Scientist: The binder covers a surface of a Gammaproteobacteria bacterium acyl-CoA transferase where a helix and neighbouring loops mix acidic side chains with hydrophobic patches.

The target is: MKNMFSTSCCTTPEEIRALLERAEDAVPQPRREREKPSVALVLHGPEIDIFAIGNYAKYKDIVDLAAKLDAYGIIDVKMCLSTMRRRGLDDDDVPPFVELVPYGPDEIERLKREGYIYL

The starting 92-residue minibinder is: MKKIKISFKEFLSSNLSREERREISRRALRKVYDLFDDNKSDILTADEAKDLLKNATPEEIIILARYYRRMPSSYVSSILGLLDLADFEIVQ

In silico complex, binder last:
Amino acid sequence: MKNMFSTSCCTTPEEIRALLERAEDAVPQPRREREKPSVALVLHGPEIDIFAIGNYAKYKDIVDLAAKLDAYGIIDVKMCLSTMRRRGLDDDDVPPFVELVPYGPDEIERLKREGYIYL
Amino acid sequence: MKKIKISFKEFLSSNLSREERREISRRALRKVYDLFDDNKSDILTADEAKDLLKNATPEEIIILARYYRRMPSSYVSSILGLLDLADFEIVQ
């Protein structure tokens, strides 16, 4: 299965949930060790609020599924530091499993160079 | 309940980078989710949760107690309940 990525400044919670469910369904042996995730989710728009700890009660099911899939190396969740600063989030407002990247668009280009295909 | 011993220098000098916290978080949560998968349940008995805490490293316990307390998932809640009851002993 090819490595894939998804990014959107307009992705709804429902679209993120669907992506996570597809990623879970695509992996027949979730506990198997992996070199690369199947999906990299790059958050760099208003949707970063879905993963803000202050909003956890509202998005609990999405965040929990992402945490599980990250723990098994099935997905990476990446968040743009530039967007965090604009929206007033600091390091402690974001779950520990989330990777922080300096600038989301640069990370997307890096993933494309590594062979990730846009979903 | 038996005290969980954490080195004072380890606890205070543990100035973990974001990437280090992320890697420890993955190890901790993997242990939690493996245990739920082994039991075919999203609820742990007290004995199962104690076994997890016994097998977790000090860093993993710190990540669960310090960072995941504000995000109590149904899968982590049993562990957080035991962490709330645990007496931590800081040792030199």
């Amino acid at each position: 299965m090819k490595n894939m990525f998804s990014t959107s400044c307009c992705t709804t919670p429902e679209e993120i949930r669907a992506l996570l469910e597809r990623a879970e369904d695509a992996v027949p042996q979730p506990r198997r060790e992996r070199e690369k995730p199947s999906v990299a989710l790059v958050l760099h728009g208003p949707e970063i609020d879905i993963f803000a700890i202050g909003n956890y009660a509202k998005y609990k099911d999405i965040v929990d599924l992402a945490a599980k899939l990250d723990a098994y190396g099935i997905i990476d969740v990446k968040m743009c530091l530039s967007t965090m600063r604009r929206r007033g989030l600091d390091d402690d407002d974001v779950p520990p499993f989330v990777e922080l990247v300096p600038y989301g668009p640069d990370e997307i280009e890096r993933l494309k160079r590594e062979g990730y295909i846009y979903l | 309940m038996k005290k969980i011993k954490i080195s004072f220098k380890e606890f205070l000098s543990s100035n973990l980078s974001r990437e280090e916290r992320r890697e420890i978080s993955r190890r901790a949560l993997r242990k939690v989710y493996d245990l739920f998968d082994d039991n075919k349940s999203d609820i742990l008995t007290a004995d199962e949760a104690k076994d997890l805490l016994k097998n977790a490293t000090p860093e993993e316990i710190i990540i669960l107690a310090r960072y995941y307390r504000r995000m109590p998932s149904s899968y982590v809640s049993s562990i957080l309940g035991l962490l709330d009851l645990a007496d931590f002993e800081i040792v030199q």

How do they meet?

Colleague: The binder's helix 2 points arginines at target D70, D76, D91 and E99, and aspartates at target R31. Its helix 4 and the following loop cover target I53, Y56, P95 and P96. All structures and binding effects here are computed predictions, not laboratory measurements.

Scientist: Does the first step, R30->F + R70->K + M71->Y, make binding tighter or looser?

Colleague: Looser, in the prediction. Binder Y71 adds hydrogen bonds to the backbone of target I53 and D93, but F30 gives up the salt bridge to target E33, and K70 loses the bond to target D92's backbone. Those losses may outweigh the gain.

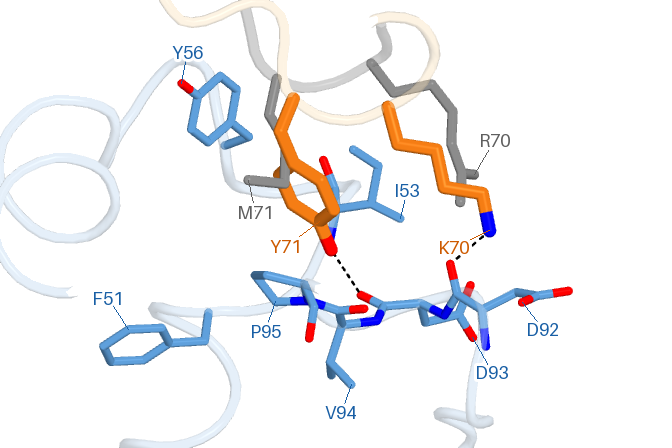
M71->Y and R70->K near target I53, Y56 and D92, with old side chains gray, new ones orange and target residues blue. Here and below, any dashes link polar atoms that lie close in one sampled model; a bond that most other predictions lack is treated as absent in the text.

Scientist: L29->R: good idea or bad idea?

Colleague: Bad idea; predicted binding drops. In helix 2, leucine only grazes target A67 and A71. Arginine reaches target D70 for a salt bridge, but lies against target A71 and F97, where shielding a charge from water is probably costly.

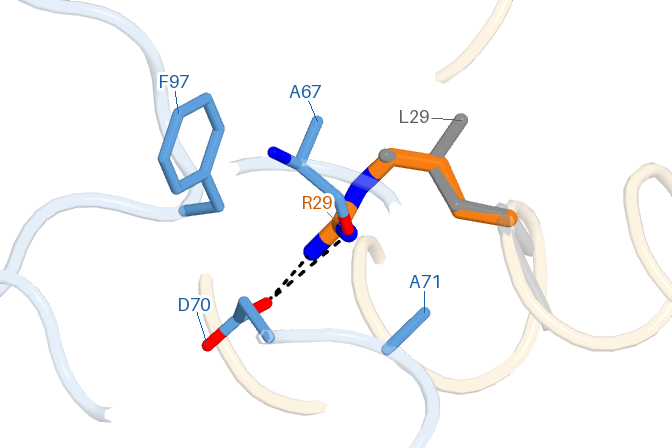
L29->R beside target A67, D70, A71 and F97.

Scientist: Could R21->E + Y33->S + D38->E cost the binder some grip?

Colleague: Yes, the modelled grip loosens greatly, and no reliable pose emerges. An acid replaces the arginine paired with target D91, and serine removes the ring lying against target K68 and Y72. Either could hurt, as could lengthening the acid that meets target R31.

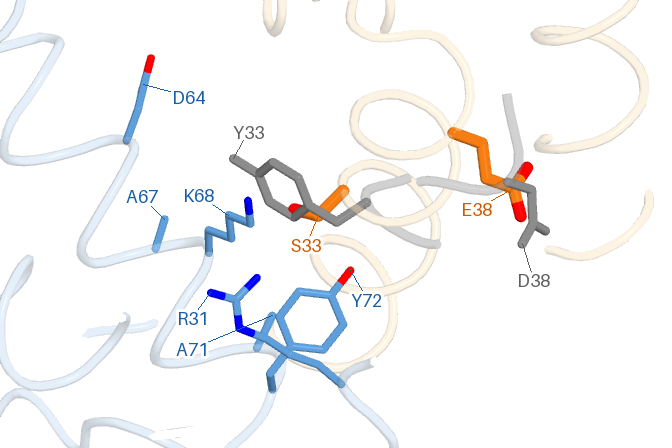
Y33->S and D38->E with target R31, K68 and Y72.

Scientist: Would L29->F + M71->Y + Y75->P bind any differently?

Colleague: Yes, more strongly by prediction, so this becomes the current lead. Binder F29 rests against target A67 and F97, while Y71 keeps methionine's partners, target I53, Y56 and P95. In helix 5, P75 meets target D64, where tyrosine has no lasting contact. Fuller packing plausibly helps, though this step cannot divide the credit.

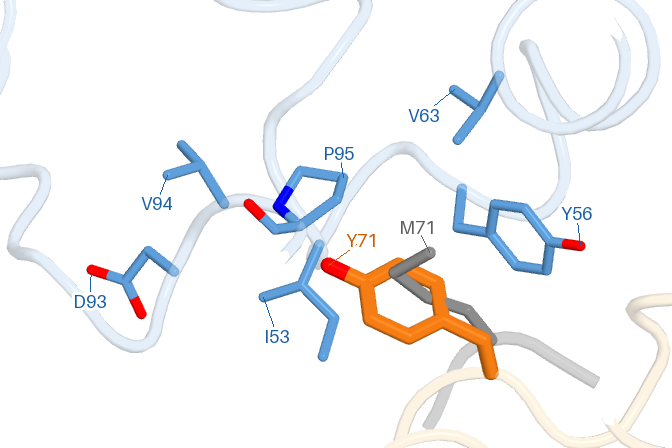
M71->Y among target I53, Y56 and P95.

Scientist: Give me a call on R70->K: keep, cut or indifferent?

Colleague: Indifferent; computed binding is flat, and R70 stays. Both side chains at this helix 4 position touch target I53 and bond to target D92's backbone. Lysine's added salt bridge to that aspartate brings no evident benefit.

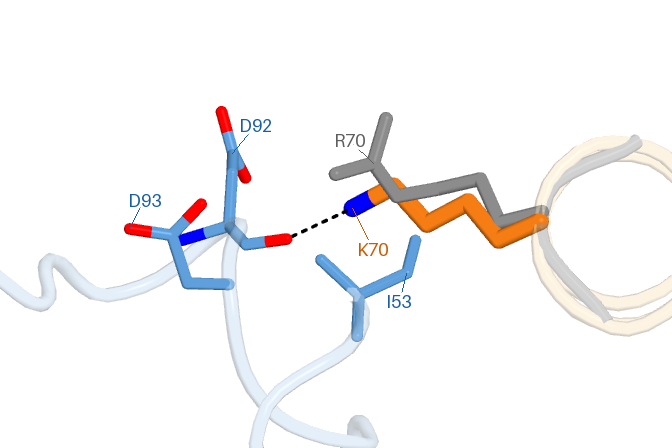
R70->K beside target I53, D92 and D93.

Scientist: Is R26->F + R30->Y + Y71->L tighter or looser than the current lead?

Colleague: Far looser, as modelled, with no trustworthy placement. The mutations remove the charge paired with target D70 and D76, the arginine bonded to target R31's backbone, and the ring against target I53, Y56 and P95. Their separate costs are unknown.

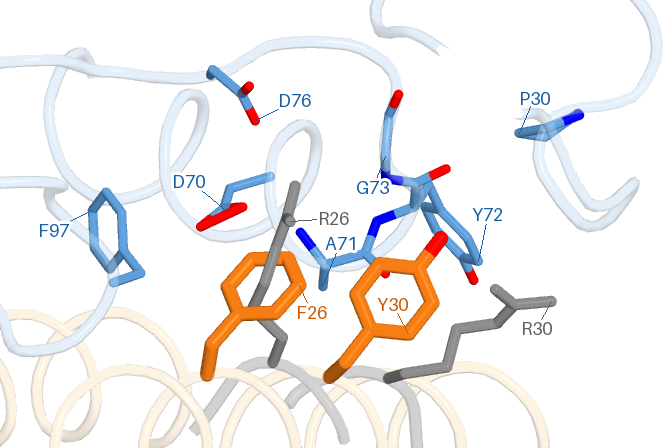
R26->F and R30->Y laid onto the earlier pose, near target D70, Y72 and D76.

Scientist: R18->K + R22->Y + S74->R: good or bad for binding?

Colleague: Bad; expected affinity falls. Binder K18 keeps the salt bridge to target D91 but lacks arginine's hydrogen bonds to the backbone of target D91, P95 and V98. Binder Y22 trades salt bridges with target D76 and E99 for a hydrogen bond to the former, and R74 loses the backbone bond to target Y56. Arginine's ability to engage several oxygens at once may be missed.

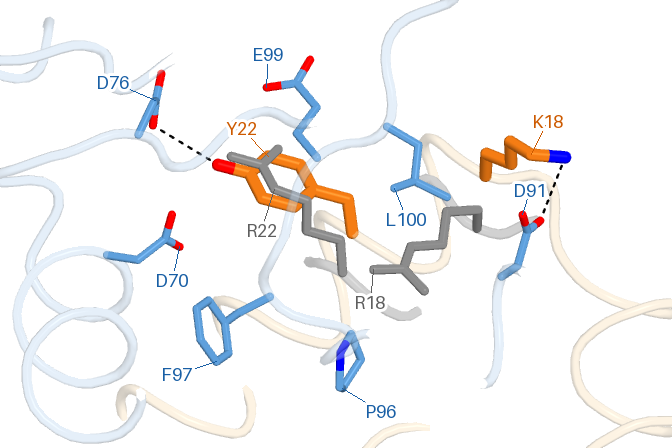
R22->Y and R18->K with target D76, D91, F97 and E99.

Scientist: Could R22->Q + R26->M + D34->Q weaken the grip?

Colleague: Yes, the predicted grip loosens sharply. Binder Q22 and M26 still touch the target, but their positions no longer form salt bridges with target D70, D76 and E99, and Q34 lets go of target R31. Neutral contact seems a poor substitute for all that charge pairing.

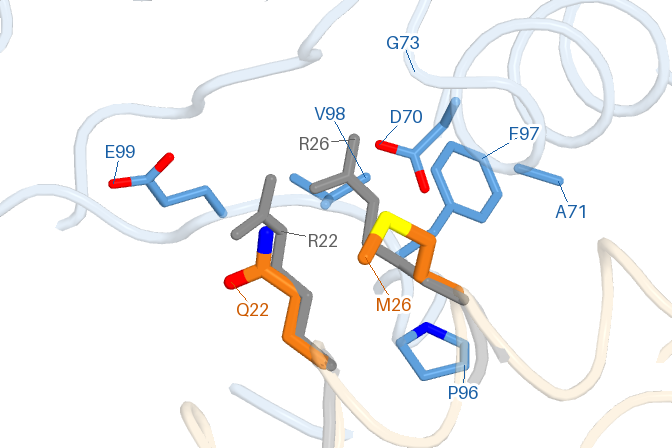
R22->Q and R26->M near target D70, A71, F97 and E99.

Scientist: Would R26->I + D37->R + S74->E change binding?

Colleague: Yes, it is computed to be much weaker. Binder I26 cannot pair with target D70 and D76, and E74 loses the backbone bond to target Y56. Binder positions 34 and 37 both lose their salt bridges to target R31, perhaps because the new arginine repels it.

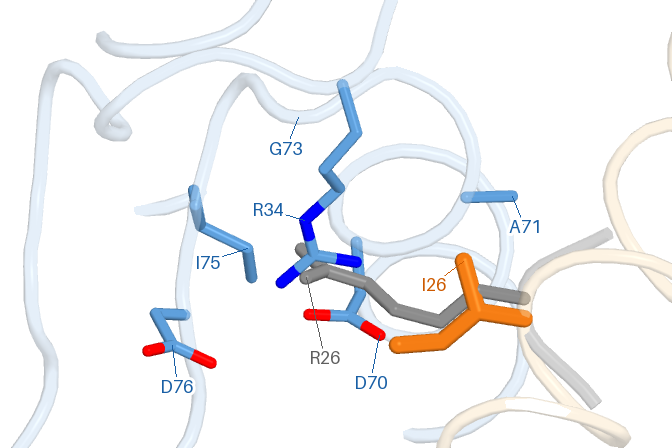
R26->I near target R34, D70 and D76.

Scientist: Keep, cut or indifferent on R22->E + F29->E + D38->G?

Colleague: Cut; predicted binding worsens greatly, leaving no dependable pose. Presumably acids are unwelcome facing target D76 and E99 or the nonpolar target A67 and F97. Glycine also removes a partner of target R31 and may destabilize the binder's helix.

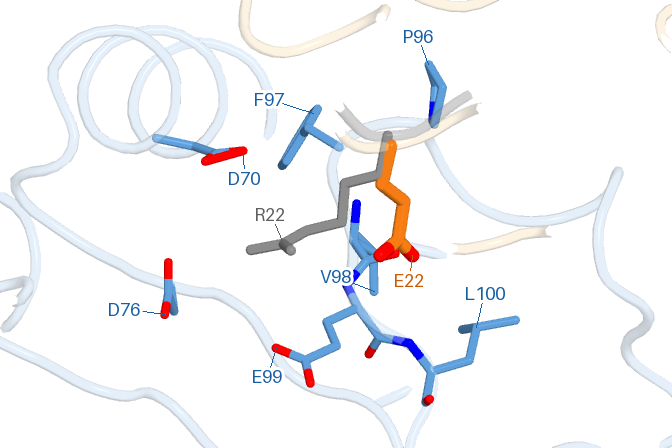
R22->E laid onto the earlier pose, near target D76, F97 and E99.

Scientist: Does F29->I bind more tightly or more loosely?

Colleague: Much more loosely, the prediction says. Isoleucine still contacts target A67 and F97 and adds target A71, so the contacts hardly explain the drop. A flat ring may fit better, or the beta-branched side chain may suit helix 2 poorly.

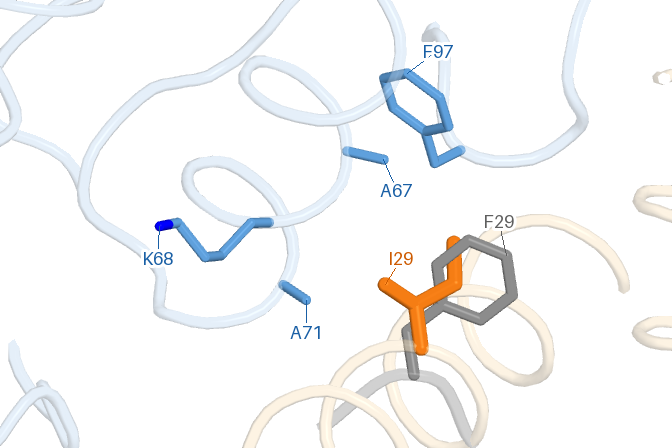
F29->I beside target A67, A71 and F97.

Scientist: E19->R + R26->Y + S74->V: good idea or bad?

Colleague: Bad; modelled binding falls steeply, and the pose is uncertain. In the current lead, E19 only brushes target E99, whereas R26 bridges target D70 and D76, and S74's backbone bonds to target Y56. The latter two have more to lose, but no culprit is isolated.

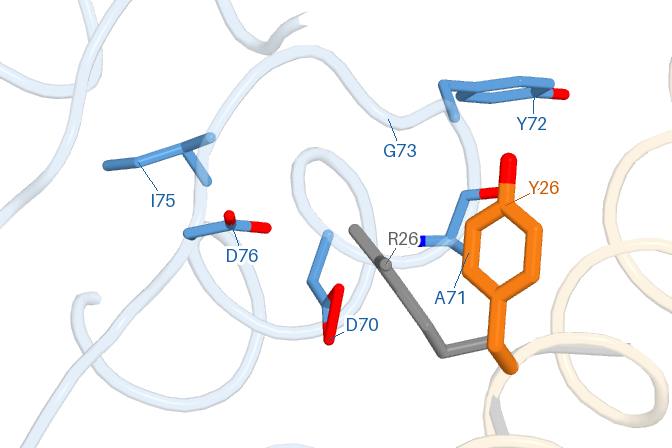
R26->Y laid onto the earlier pose, near target D70 and D76.

Scientist: Could R30->A + D34->S + S74->A cost some grip?

Colleague: Yes, a great deal of predicted grip. Binder R30 and D34 together engage target R31, A71 and Y72, which their shorter replacements scarcely reach. Binder A74 loses the bond to target Y56, and binder D38 its salt bridge to target R31. This edge of the interface appears stripped too bare.

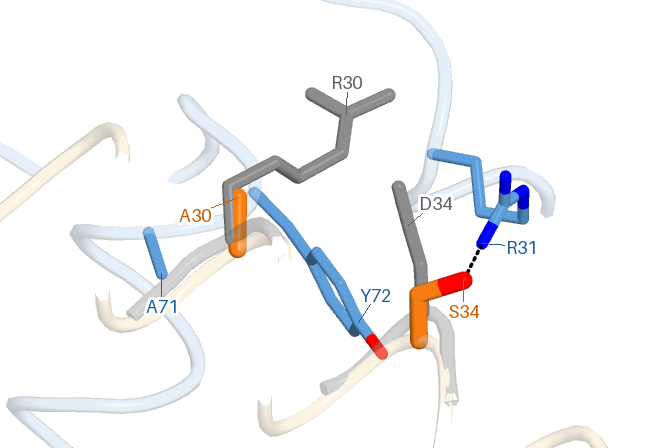
R30->A and D34->S with target R31, A71 and Y72.

Scientist: Would L44->V make any difference?

Colleague: Yes, binding is predicted to strengthen, and this becomes the current lead. Neither residue at this binder loop position holds contact with the target, so the interface doesn't explain the gain. An effect on the binder's own fold is possible.

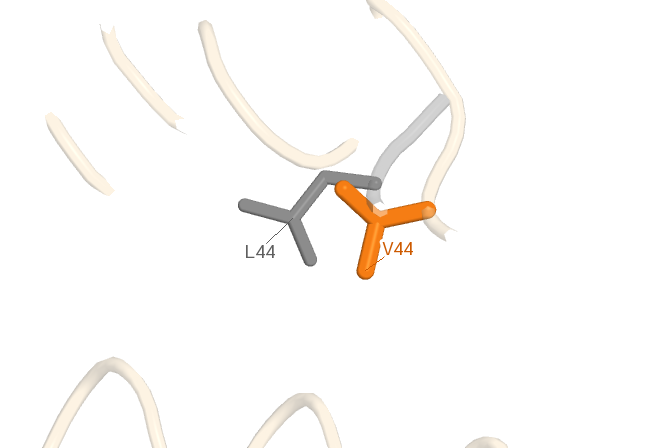
L44->V, with no target residue near enough to draw.

Scientist: Your call on R21->K + A65->L + R70->K?

Colleague: Indifferent; expected binding is level, so the current lead stands. Binder K21 loses the salt bridge to target D91, K70 gains one to target D92 as binder R66 loses its own, and L65 has no steady partner on the target. These changes may cancel, or each may matter little.

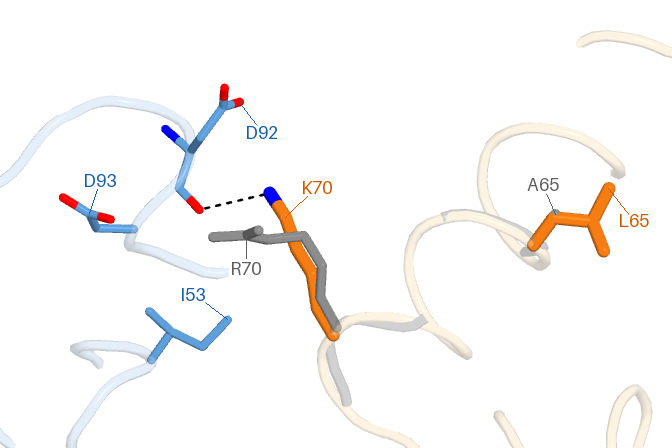
R70->K and A65->L with target I53, D92 and D93.

Scientist: Is the reversal Y71->M tighter or looser?

Colleague: Far looser in the model. Methionine keeps target I53 and Y56 but loses target P95. Aromatic rings often stack well on proline, and this single mutation suggests that the tyrosine contributes to the gain in step four.

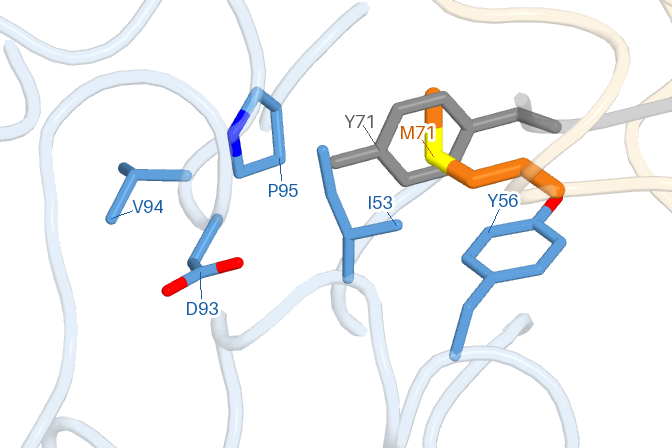
Y71->M among target I53, Y56 and P95.

Scientist: R22->V + R30->W + R70->Y: good idea or bad?

Colleague: Bad; computed binding drops. All three replacements retain some packing, but V22 loses salt bridges to target D70 and E99, W30 the one to target E33, and Y70 the bond to target D92's backbone. Packing apparently fails to repay those polar contacts.

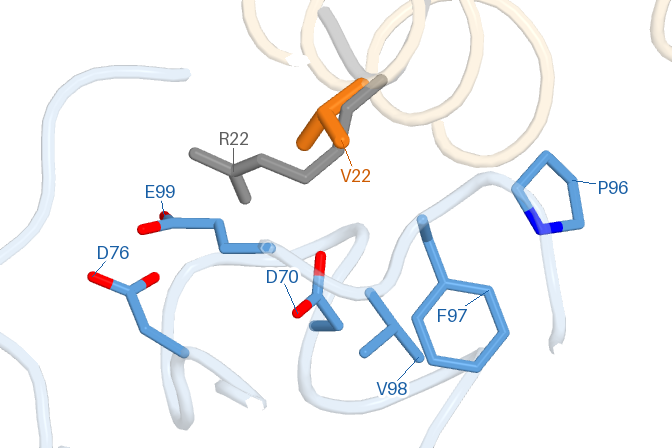
R22->V near target D70, F97 and E99.

Scientist: Could R21->I + R26->E + R30->L loosen the grip?

Colleague: No, the predicted grip stays about the same, and the current lead is retained. Binder L30 still lies against target A71 and Y72, but all three positions lose salt bridges, and E26 sits near the like-charged target D70. The contacts don't explain this tolerance, which cautions against blaming earlier losses on binder R26 or R30 alone.

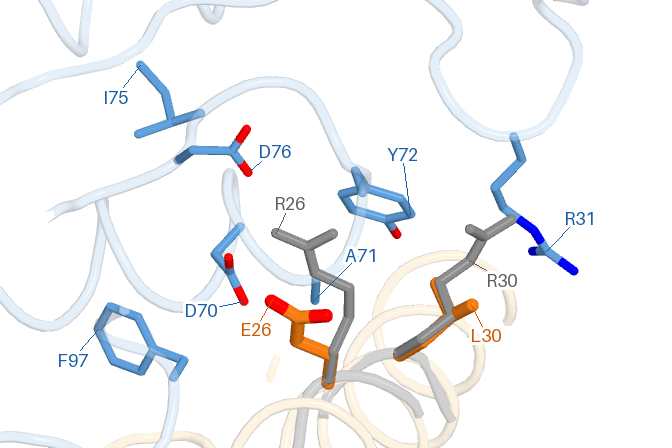
R26->E and R30->L near target D70, A71 and Y72.

Scientist: Would F29->A + R30->K + D38->L bind differently?

Colleague: Yes, more weakly, as predicted. Binder A29 no longer reaches target A67, K30 keeps only target Y72, and L38 touches target R31 without pairing with its charge. Lost packing and lost salt bridges may both contribute.

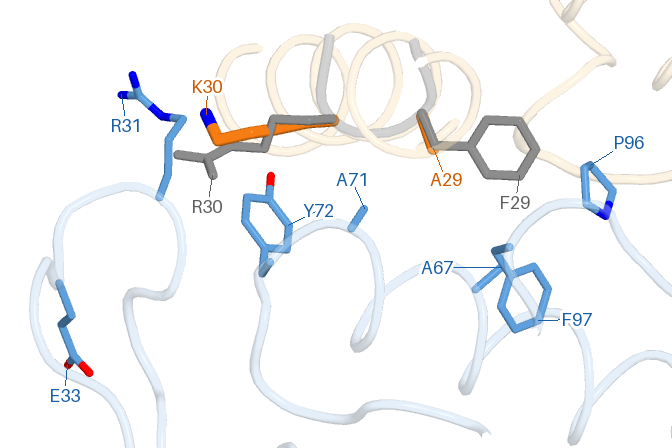
R30->K and F29->A with target R31, E33, A67 and Y72.

Scientist: Which design comes out best overall?

Colleague: The one carrying L29->F + L44->V + M71->Y + Y75->P, with a confidently modelled interface and far better predicted binding than the start.

Its sequence is: MKKIKISFKEFLSSNLSREERREISRRAFRKVYDLFDDNKSDIVTADEAKDLLKNATPEEIIILARYYRRYPSSPVSSILGLLDLADFEIVQ

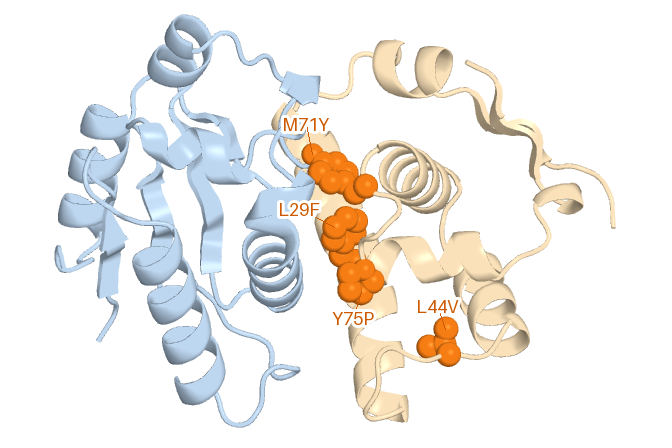
The final complex, with the target pale blue, the binder pale orange and side chains that differ from the start as orange spheres.

Scientist: So what does this target want from a binder?

Colleague: The predictions favor aromatic rings at two binder positions: phenylalanine at 29 against target A67, and tyrosine at 71 across target I53, Y56 and P95. Single mutations support both. They also favor valine at binder position 44, for unclear reasons, while proline at 75 is never tested alone.

Around the rings, they favor matched charges: binder R18 at target D91 and the nearby backbone, binder R22 at target D70 and E99, and acids at binder 34, 37 and 38 around target R31, with binder Y33 covering target K68 and Y72. That evidence comes from combined mutations, so it is less specific. Binder position 70 accepts arginine or lysine, and the arginines at 21, 26 and 30 are replaceable in at least one combination.

The predictions argue against arginine or isoleucine at binder 29, methionine at 71, and stripping away the partners of target R31. An extra salt bridge alone is no assurance of better predicted binding.